# Side-chain swaps in a minibinder against a Rhizobiaceae thermonuclease family protein

The target is a thermonuclease family protein from Rhizobiaceae.

Target sequence: MAAEVLRIVDGDTLLVSARPWPQQTVEVFVRLRGIDAPEMKARCRQEREAATAARDRLVRLAGEGTSLLLTNVTGDKYFGRVVADVELPDGSNPAHDLIAAGLALPYDGGRKTSPRCGDAP

Starting binder sequence: GRRFLAEFRDGPYTLRLFRDGNETIADFRKNSQPDYRTTYRLEIDGDDYILRPLSDNAPPPDENDPNNPPPPGEDDDMFVSTRRMVRQAIRFLQ

Backbone model:
């Protein structure tokens, strides 16, 4: 499925203009499969700074106007968001880049954590 | 304001169709999450359509809620259901 980036929301979520069929366009949020990025509104500064770093990296990789290929597209519990594998124009997967850079954690659907905050609030 | 025209359903999804002046408004939800709705201007040209969000591009609720797990496997397809419901809406409008 072809798509174009409209906006980066955070380190694991984008807003895109998706074309599931020729001449049919739906603007949706895409959550990158298999990762969990730090939360922008986390309780501690270290996690918030990591969230900003992850988002800024994704902006550099796939900012507004970037063409994407979406594969293995699945629904979410909300209408207007999908989970997908994303391929950049250079053939790379931004989810893999963020993990390799230490900016996101592998995620397969379990409870989310805030590992950078430790036990302190 | 918006005048309700019709409602269409496909699997876990609902489309509510409205008229607002000369615009056609398509309001989508997943039935299990009725309080979250994504509202589009439906732009039709023959068999072609564009679902363009109105001015509000707010993302779905916070993904960090431990009660908001990733979606299940491939038992529903938002785009297929959207296509089916939009085709019904186009037939209704003709």
């Amino acid at each position: 499925m072809a798509a174009e980036v409209l906006r980066i929301v955070d380190g694991d979520t984008l807003l895109v203009s998706a074309r599931p069929w020729p001449q049919q366009t739906v603007e949706v949020f895409v959550r990158l499969r298999g990762i969990d990025a730090p939360e922008m509104k986390a309780r501690c500064r270290q996690e918030r700074e990591a969230a900003t770093a992850a988002r800024d990296r994704l902006v550099r990789l796939a900012g507004e106007g970037t063409s994407l290929l979406l594969t293995n597209v699945t629904g979410d519990k909300y209408f207007g968001r999908v989970v997908a594998d994303v391929e950049l124009p250079d053939g790379s997967n931004p989810a893999h880049d963020l993990i390799a850079a230490g900016l996101a954690l592998p995620y397969d659907g379990g409870r989310k954590t805030s590992p950078r905050c430790g036990d302190a609030p | 304001g918006r005048r309700f025209l019709a409602e269409f359903r496909d699997g876990p999804y609902t489309l509510r169709l409205f008229r607002d002046g000369n615009e056609t408004i398509a309001d989508f939800r997943k039935n299990s999450q009725p309080d979250y709705r994504t509202t589009y201007r439906l732009e039709i040209d023959g068999d072609d359509y564009i679902l363009r969000p109105l001015s509000d591009n707010a993302p779905p609720p916070d993904e960090n809620d431990p009660n908001n797990p990733p979606p299940p496997g491939e038992d529903d397809d938002m785009f297929v259901s959207t296509r089916r419901m939009v085709r019904q809406a186009i037939r209704f409008l003709q």

Nothing here is measured: every structure and every effect on binding is a model's prediction.

## F28→K

What F28→K does to predicted binding is weaken it sharply. In the starting design, our first template, binder F28 on strand 3 rests against target F79. The mutant cannot be placed reliably on the target, so there are no new contacts to inspect. A reasonable inference is that a charged amine makes a poor neighbor for the target's nonpolar ring. The template stays as it is.

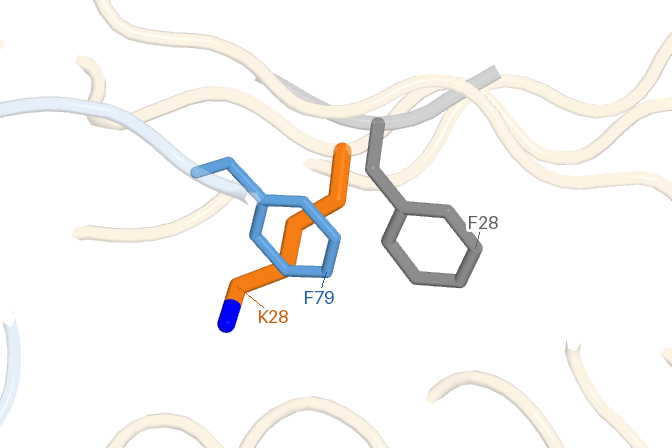
F28→K laid onto the template's pose near target F79, with the old side chain in gray, the new one in orange and the target in blue. Here and below, any dashes link polar atoms that lie close in one sampled model; the text counts only contacts that most of the models share.

## L51→V and P60→E

When L51→V and P60→E are applied, modelled binding should stay about the same. On binder strand 5, V51 keeps leucine's contact with target V26 and its backbone hydrogen bond to target T25, and adds another to target E27. In the binder's long loop, P60 lies against target F29, Y78 and R81, whereas E60 sits near the like charge of target D10. A gain and a loss may cancel, and neither swap is kept.

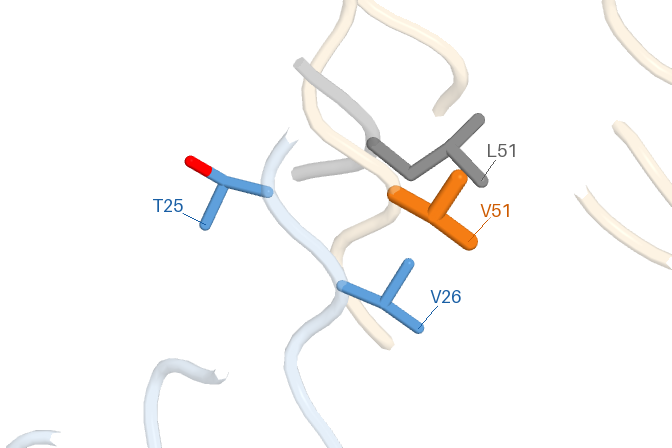
L51→V with target T25 and V26.

## Y49→F, A58→L and E63→Q

Following Y49→F, A58→L and E63→Q, the complex shows essentially unchanged predicted binding. On strand 5, binder F49 still touches target Q24 but lacks tyrosine's hydrogen bond to it. In the loop, the larger L58 settles against target F29, which alanine only grazes, while Q63 gives up the salt bridges to target R31 and K112. The pose shifts with no net benefit, so the template stands.

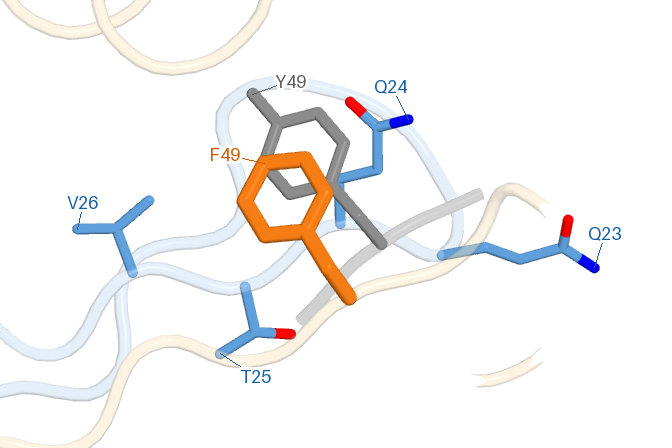
Y49→F beside target Q23, Q24, T25 and V26.

## D48→E and E63→A

The mutant with D48→E and E63→A shows much the same computed binding as the template. Either acid at binder position 48, on strand 5, touches target Q23. Alanine at loop position 63 loses both salt bridges and only brushes the target, but it also removes a charge close to target D12. The glutamate's attractions and repulsions may add up to little. Neither swap carries forward.

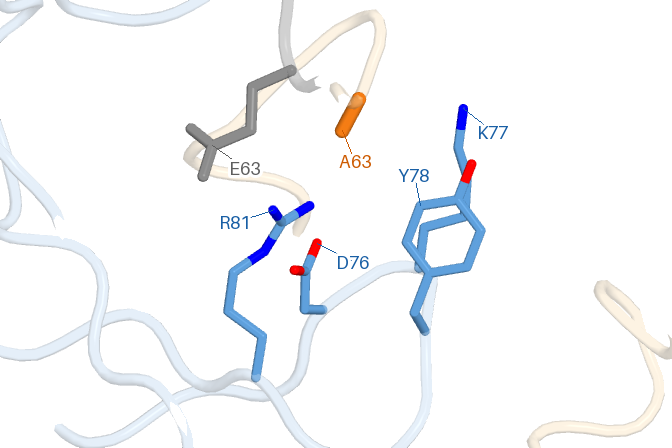
E63→A near target D76, K77, Y78 and R81, with the old binder laid onto the new pose.

## Q33→D and Y49→F

Binding under Q33→D and Y49→F is predicted to be roughly preserved. In a binder loop, Q33 touches target K77 and Y78, while the shorter D33 reaches only K77. Although the pose shifts, binder F49 keeps the backbone hydrogen bonds to target Q23 and T25. The bond to target Q24 is again lost without evident cost, suggesting that the tyrosine hydroxyl is dispensable. The template is unchanged.

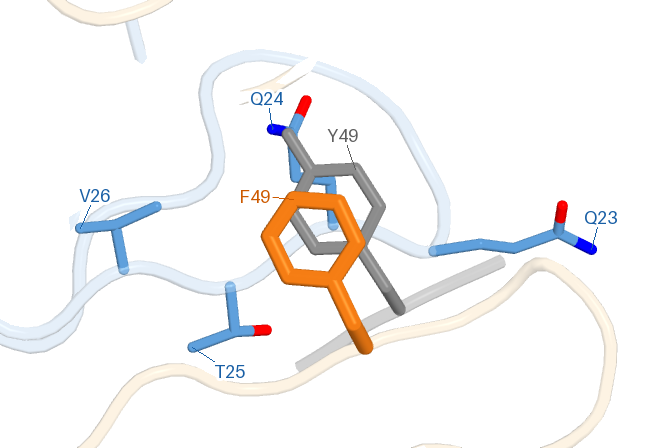
Y49→F along target residues Q23 to V26.

## Y13→L, G73→S and R83→T

What Y13→L, G73→S and R83→T do to modelled binding is weaken it. On binder strand 2, L13 still meets target F79, and loop position 73 has no lasting contact before or after. On the binder helix, T83 stays against target W21 and adds a hydrogen bond to target Q24. The pose shifts, and binder P60 leaves target F29 and R81. Smaller side chains may cover the target's rings less well, but no one swap can be blamed. All are dropped.

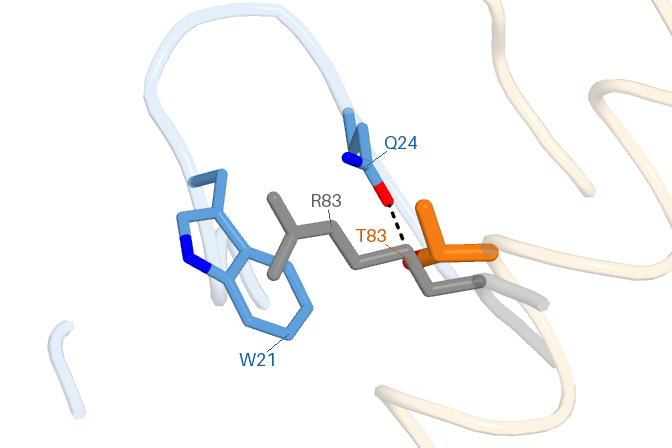
R83→T with target W21 and Q24.

## Y13→R, Y40→N and Y49→L

When Y13→R, Y40→N and Y49→L are applied, binding is expected to weaken. Binder R13 still touches target F79. On strand 4, however, N40 loses both tyrosine's contact with that ring and its hydrogen bond to the backbone of target E27. Binder L49 keeps its backbone pairing but lets go of target Q24. Removing three aromatic rings probably leaves the interface less well filled, and the template stands.

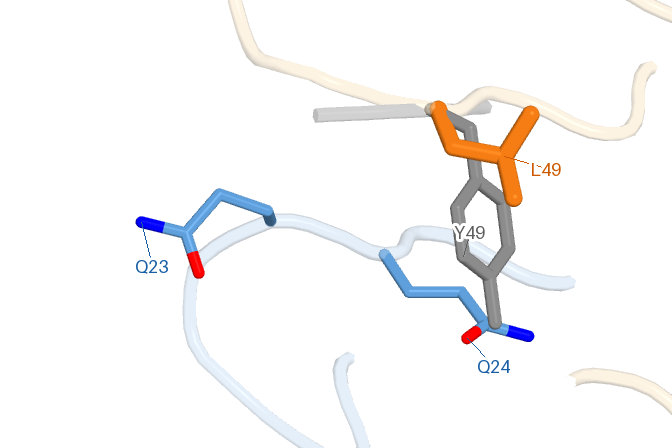
Y49→L with target Q23 and Q24.

## P66→W and F79→I

Following P66→W and F79→I, the complex shows impaired binding in the prediction. The binder has its own F79, on the helix, which fills a nonpolar pocket formed by target M1, A18, P20, W21, V26, V28, V73 and V82. Isoleucine reaches only M1, P20 and W21 of these. In the loop, W66 trades proline's contact with target R111 for target R31, D76, R81 and V83. The underfilled pocket is the likelier cause, though the swaps are not separated. Neither is kept.

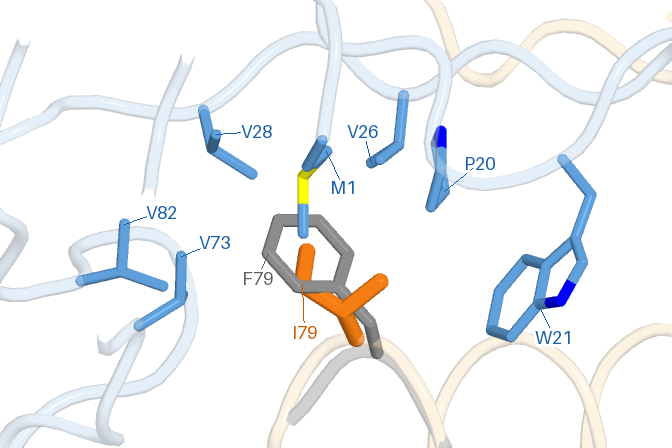
F79→I among target M1, P20, W21, V26, V28, V73 and V82.

## F28→D, E63→P and F79→A

The mutant with F28→D, E63→P and F79→A shows far poorer predicted binding and has no dependable pose. Judging from the template, D28 would put a charge beside target F79, P63 would remove the loop's salt bridges, and A79 would leave the target's pocket largely empty. Since other mutants lose E63 at little cost, suspicion falls on the two missing phenylalanines. The mutant is set aside.

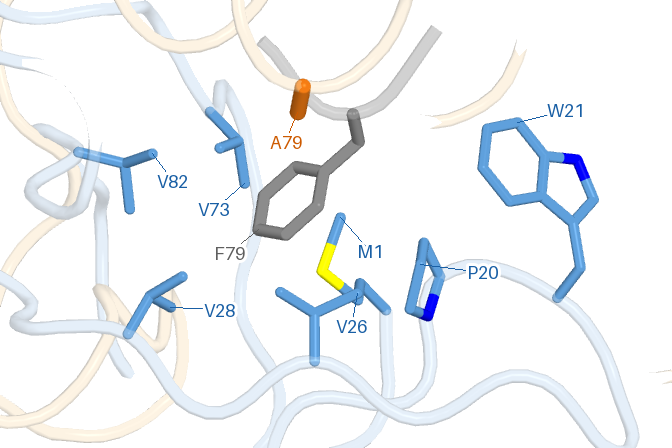
F79→A laid onto the template's pose, with target M1, P20, W21, V26, V28, V73 and V82.

## K30→E, Y40→I and M78→V

Computed binding under K30→E, Y40→I and M78→V is severely impaired, and the binder's placement becomes uncertain. In the template, K30 on strand 3 donates a hydrogen bond to the backbone of target D76, which a glutamate side chain cannot do. Isoleucine likewise cannot replace the bond from binder Y40 to target E27. Valine on the helix may fall short of target F79 and V82, both of which M78 reaches. Any of these could contribute, and none carries forward.

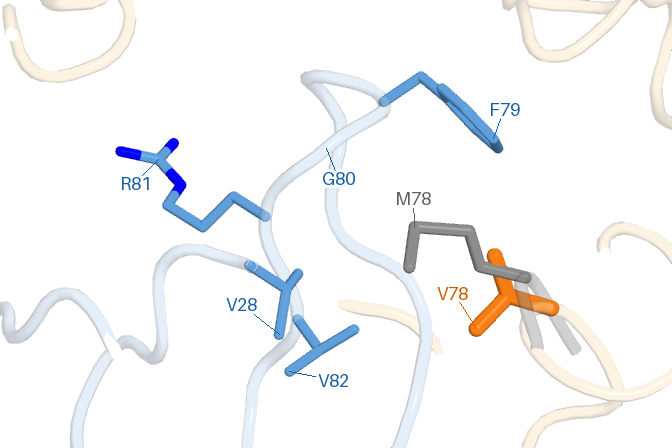
M78→V with target V28, F79, G80, R81 and V82.

## Q33→M

What Q33→M does to predicted binding is leave it about as it is. Methionine is close to glutamine in length and lies against the same target residues, K77 and Y78. A few backbone hydrogen bonds appear in the binder's long loop without an overall gain. Position 33 seems not to need its polar amide, but the template keeps it.

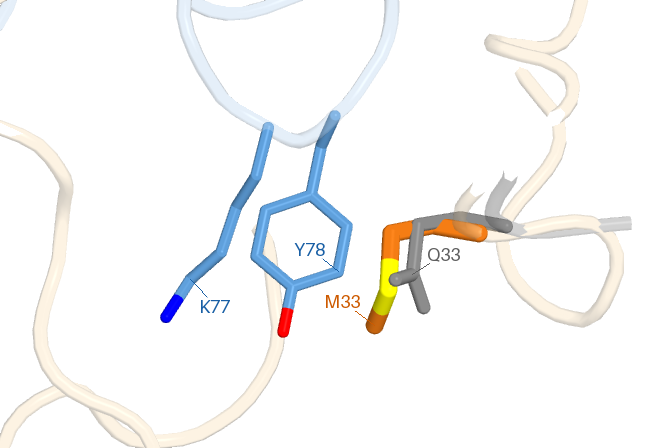
Q33→M with target K77 and Y78.

## K30→R, Y49→W and D62→G

When K30→R, Y49→W and D62→G are applied, modelled binding should strengthen. Binder R30 preserves the hydrogen bond to the backbone of target D76. Binder W49 keeps the strand pairing, and its larger ring covers target V26 as well as Q24. Glycine at loop position 62 removes an acid from beside target E39. Broader packing and less repulsion are both plausible reasons, though the pose also shifts and the credit cannot be divided. This mutant becomes the template.

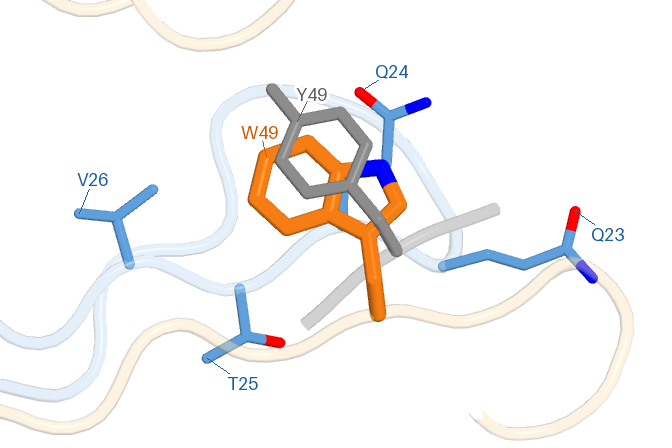
Y49→W with target Q23, Q24, T25 and V26.

## Y36→H and D48→H

Following Y36→H and D48→H, the complex shows little change in computed binding. In a binder loop, H36 rests on target Y78 as tyrosine does, so the smaller ring appears adequate. Binder H48 stays against target Q23 but loses the hydrogen bond that aspartate makes in the current template. That bond may be worth little. Neither swap is adopted.

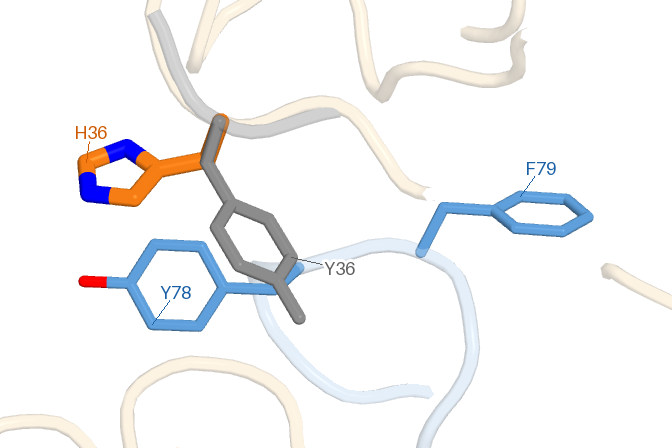
Y36→H with target Y78 and F79.

## F28→G, R29→F and M78→Y

The mutant with F28→G, R29→F and M78→Y shows poorer predicted binding. Without a side chain, binder G28 nearly loses touch with target F79, and its neighbor at 29 only skims that ring as either arginine or phenylalanine. On the helix, Y78 adds target V28 and G80 to methionine's contacts, but binder F79 loses target V82. The extra bulk apparently does not make up for the gap at position 28. The template stands.

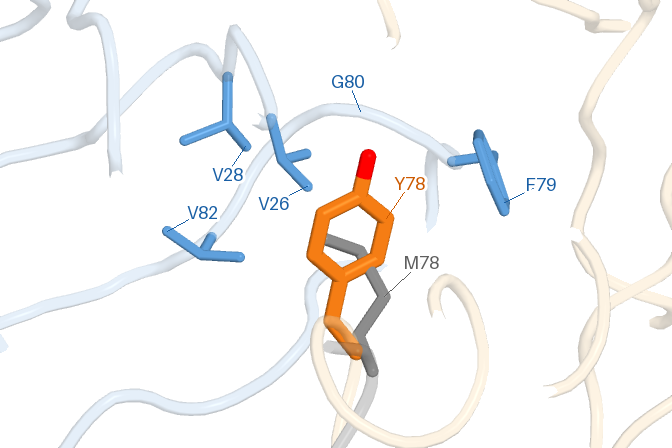
M78→Y with target V26, V28, F79, G80 and V82.

## E63→D, P66→E and M78→L

Binding under E63→D, P66→E and M78→L is expected to be largely preserved. In this template, binder E63 forms a salt bridge with target R81, whereas D63 merely grazes target K112. Binder E66 gains a hydrogen bond from its backbone to target Y107, where proline has no stable contact. On the helix, L78 holds target F79 but not V82. Leucine seems an adequate nonpolar substitute, though none of the swaps is retained.

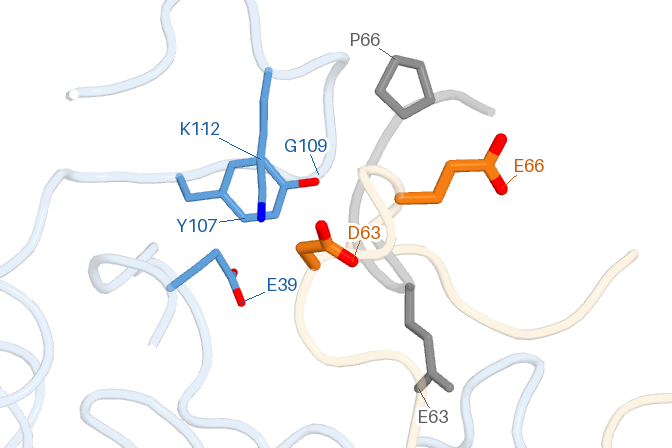
P66→E and E63→D near target E39, Y107, G109 and K112, with the old binder laid onto the new pose.

## F28→M and D48→A

What F28→M and D48→A do to predicted binding is strengthen it. Binder M28 keeps a nonpolar surface against target F79, and A48 still touches target Q23 without a hydrogen bond. Binder Y36 also gains a backbone hydrogen bond with target F79. Flexible methionine may fit around the ring more easily, but the contacts at the swapped sites change too little to say which swap matters. Both enter the template.

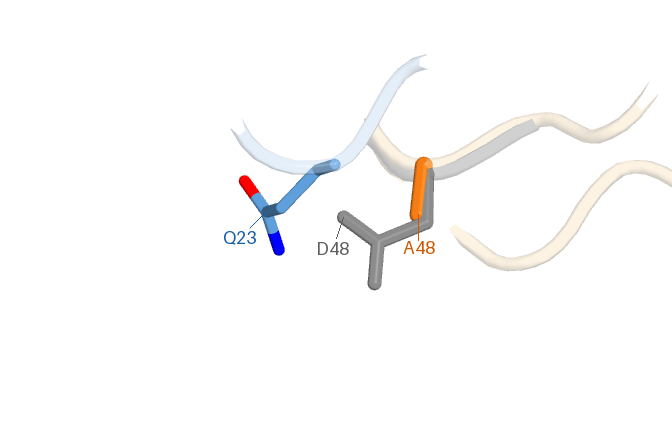
D48→A with target Q23.

## Y36→E, P70→Q and M78→H

When Y36→E, P70→Q and M78→H are applied, computed binding should weaken. Binder E36 still meets target Y78 but loses target K77 and the backbone bond with target F79. Loop position 70 touches target G75 either way. Binder H78 keeps methionine's contacts and adds a hydrogen bond to the backbone of target G80, while binder Y40 loses its bond to target E27. The lost bonds, or greater polarity around target F79, may explain the decline. The swaps are dropped.

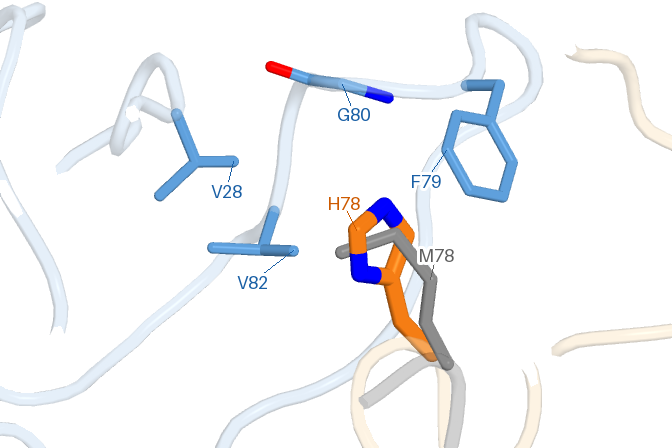
M78→H with target V28, F79, G80 and V82.

## Y40→F, L51→F and F79→S

Following Y40→F, L51→F and F79→S, the complex shows greatly impaired predicted binding, with no trustworthy pose. Binder F40 lacks the hydroxyl that bonds to the backbone of target E27, and F51 may crowd target V26, where leucine fits. Binder S79 offers a small polar group to a large nonpolar pocket. That mismatch agrees with the other losses at position 79, although it is not isolated here. The template is unchanged.

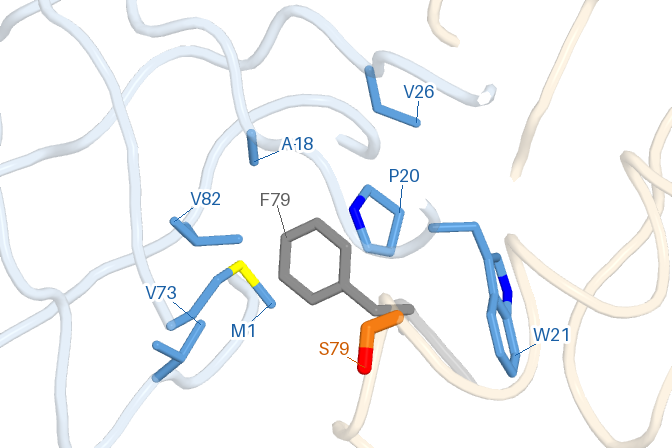
F79→S with target M1, A18, P20, W21, V26, V73 and V82.

## P53→F

The P53→F mutant shows better modelled binding. On binder strand 5, proline simply rests against target E27. Phenylalanine makes a hydrogen bond from its backbone to that residue and lays its ring on target F29. The pose shifts, and binder D56 gains a salt bridge with target R81 as binder Y36 loses its backbone bond. This lone swap earns the credit, probably because it supplies both an aromatic surface and the backbone NH that proline lacks. It joins the template.

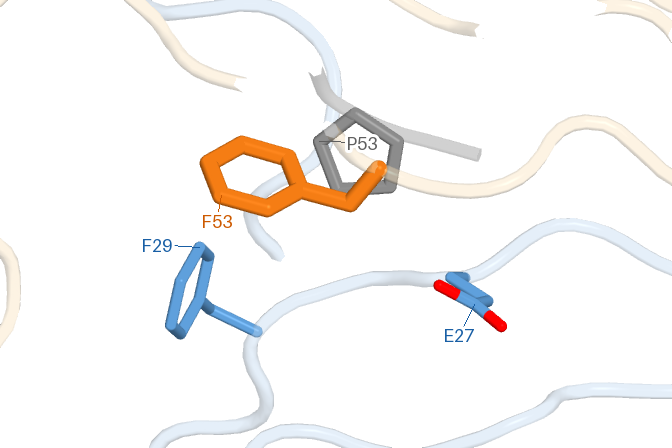
P53→F with target E27 and F29.

## The final design

The best design of the series carries F28→M, K30→R, D48→A, Y49→W, P53→F and D62→G. It is predicted to bind far better than the starting design, and its interface is modelled with confidence.

Final binder sequence: GRRFLAEFRDGPYTLRLFRDGNETIADMRRNSQPDYRTTYRLEIDGDAWILRFLSDNAPPPGENDPNNPPPPGEDDDMFVSTRRMVRQAIRFLQ

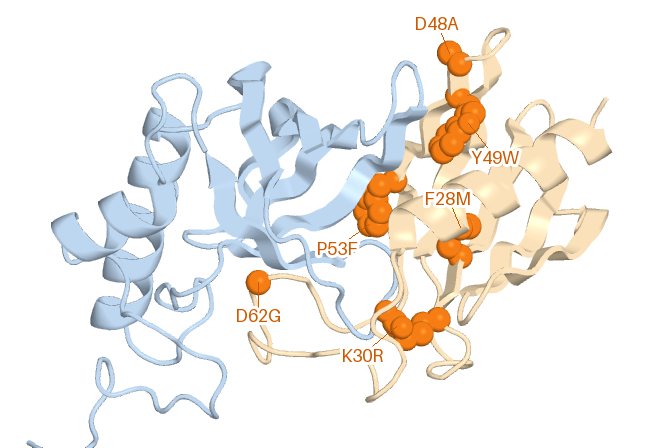
The whole final complex, with the target in pale blue, the binder in pale orange and the side chains that differ from the start as orange spheres.

## What this target wants from a binder

The predictions favor an exchange of phenylalanines. Binder F79 fills the target pocket around W21, V26 and V28, and every mutant that shrinks it fares worse, though always alongside other swaps. Target F79 is in turn surrounded by binder Y13, M28, T38, Y40 and M78. Here the favored choices are methionine or phenylalanine at 28, methionine or leucine at 78, and tyrosine retained at 13 and 40.

They also favor pairing the backbone of binder strand 5 with target Q23, T25 and E27, reinforced by large rings. Phenylalanine at binder position 53 has the most direct support, while tryptophan at 49 arrives as part of a group. That group also keeps a hydrogen bond donor at binder position 30 for the backbone of target D76, and removes the acid at binder position 62 near target E39.

Binder positions 33, 48 and 63 accept varied side chains, and the long loop changes partners so readily that its individual contacts deserve less trust. What the predictions advise against is a charge or a gap at binder position 28, a small side chain at 79, and the loss of nonpolar cover around target F79.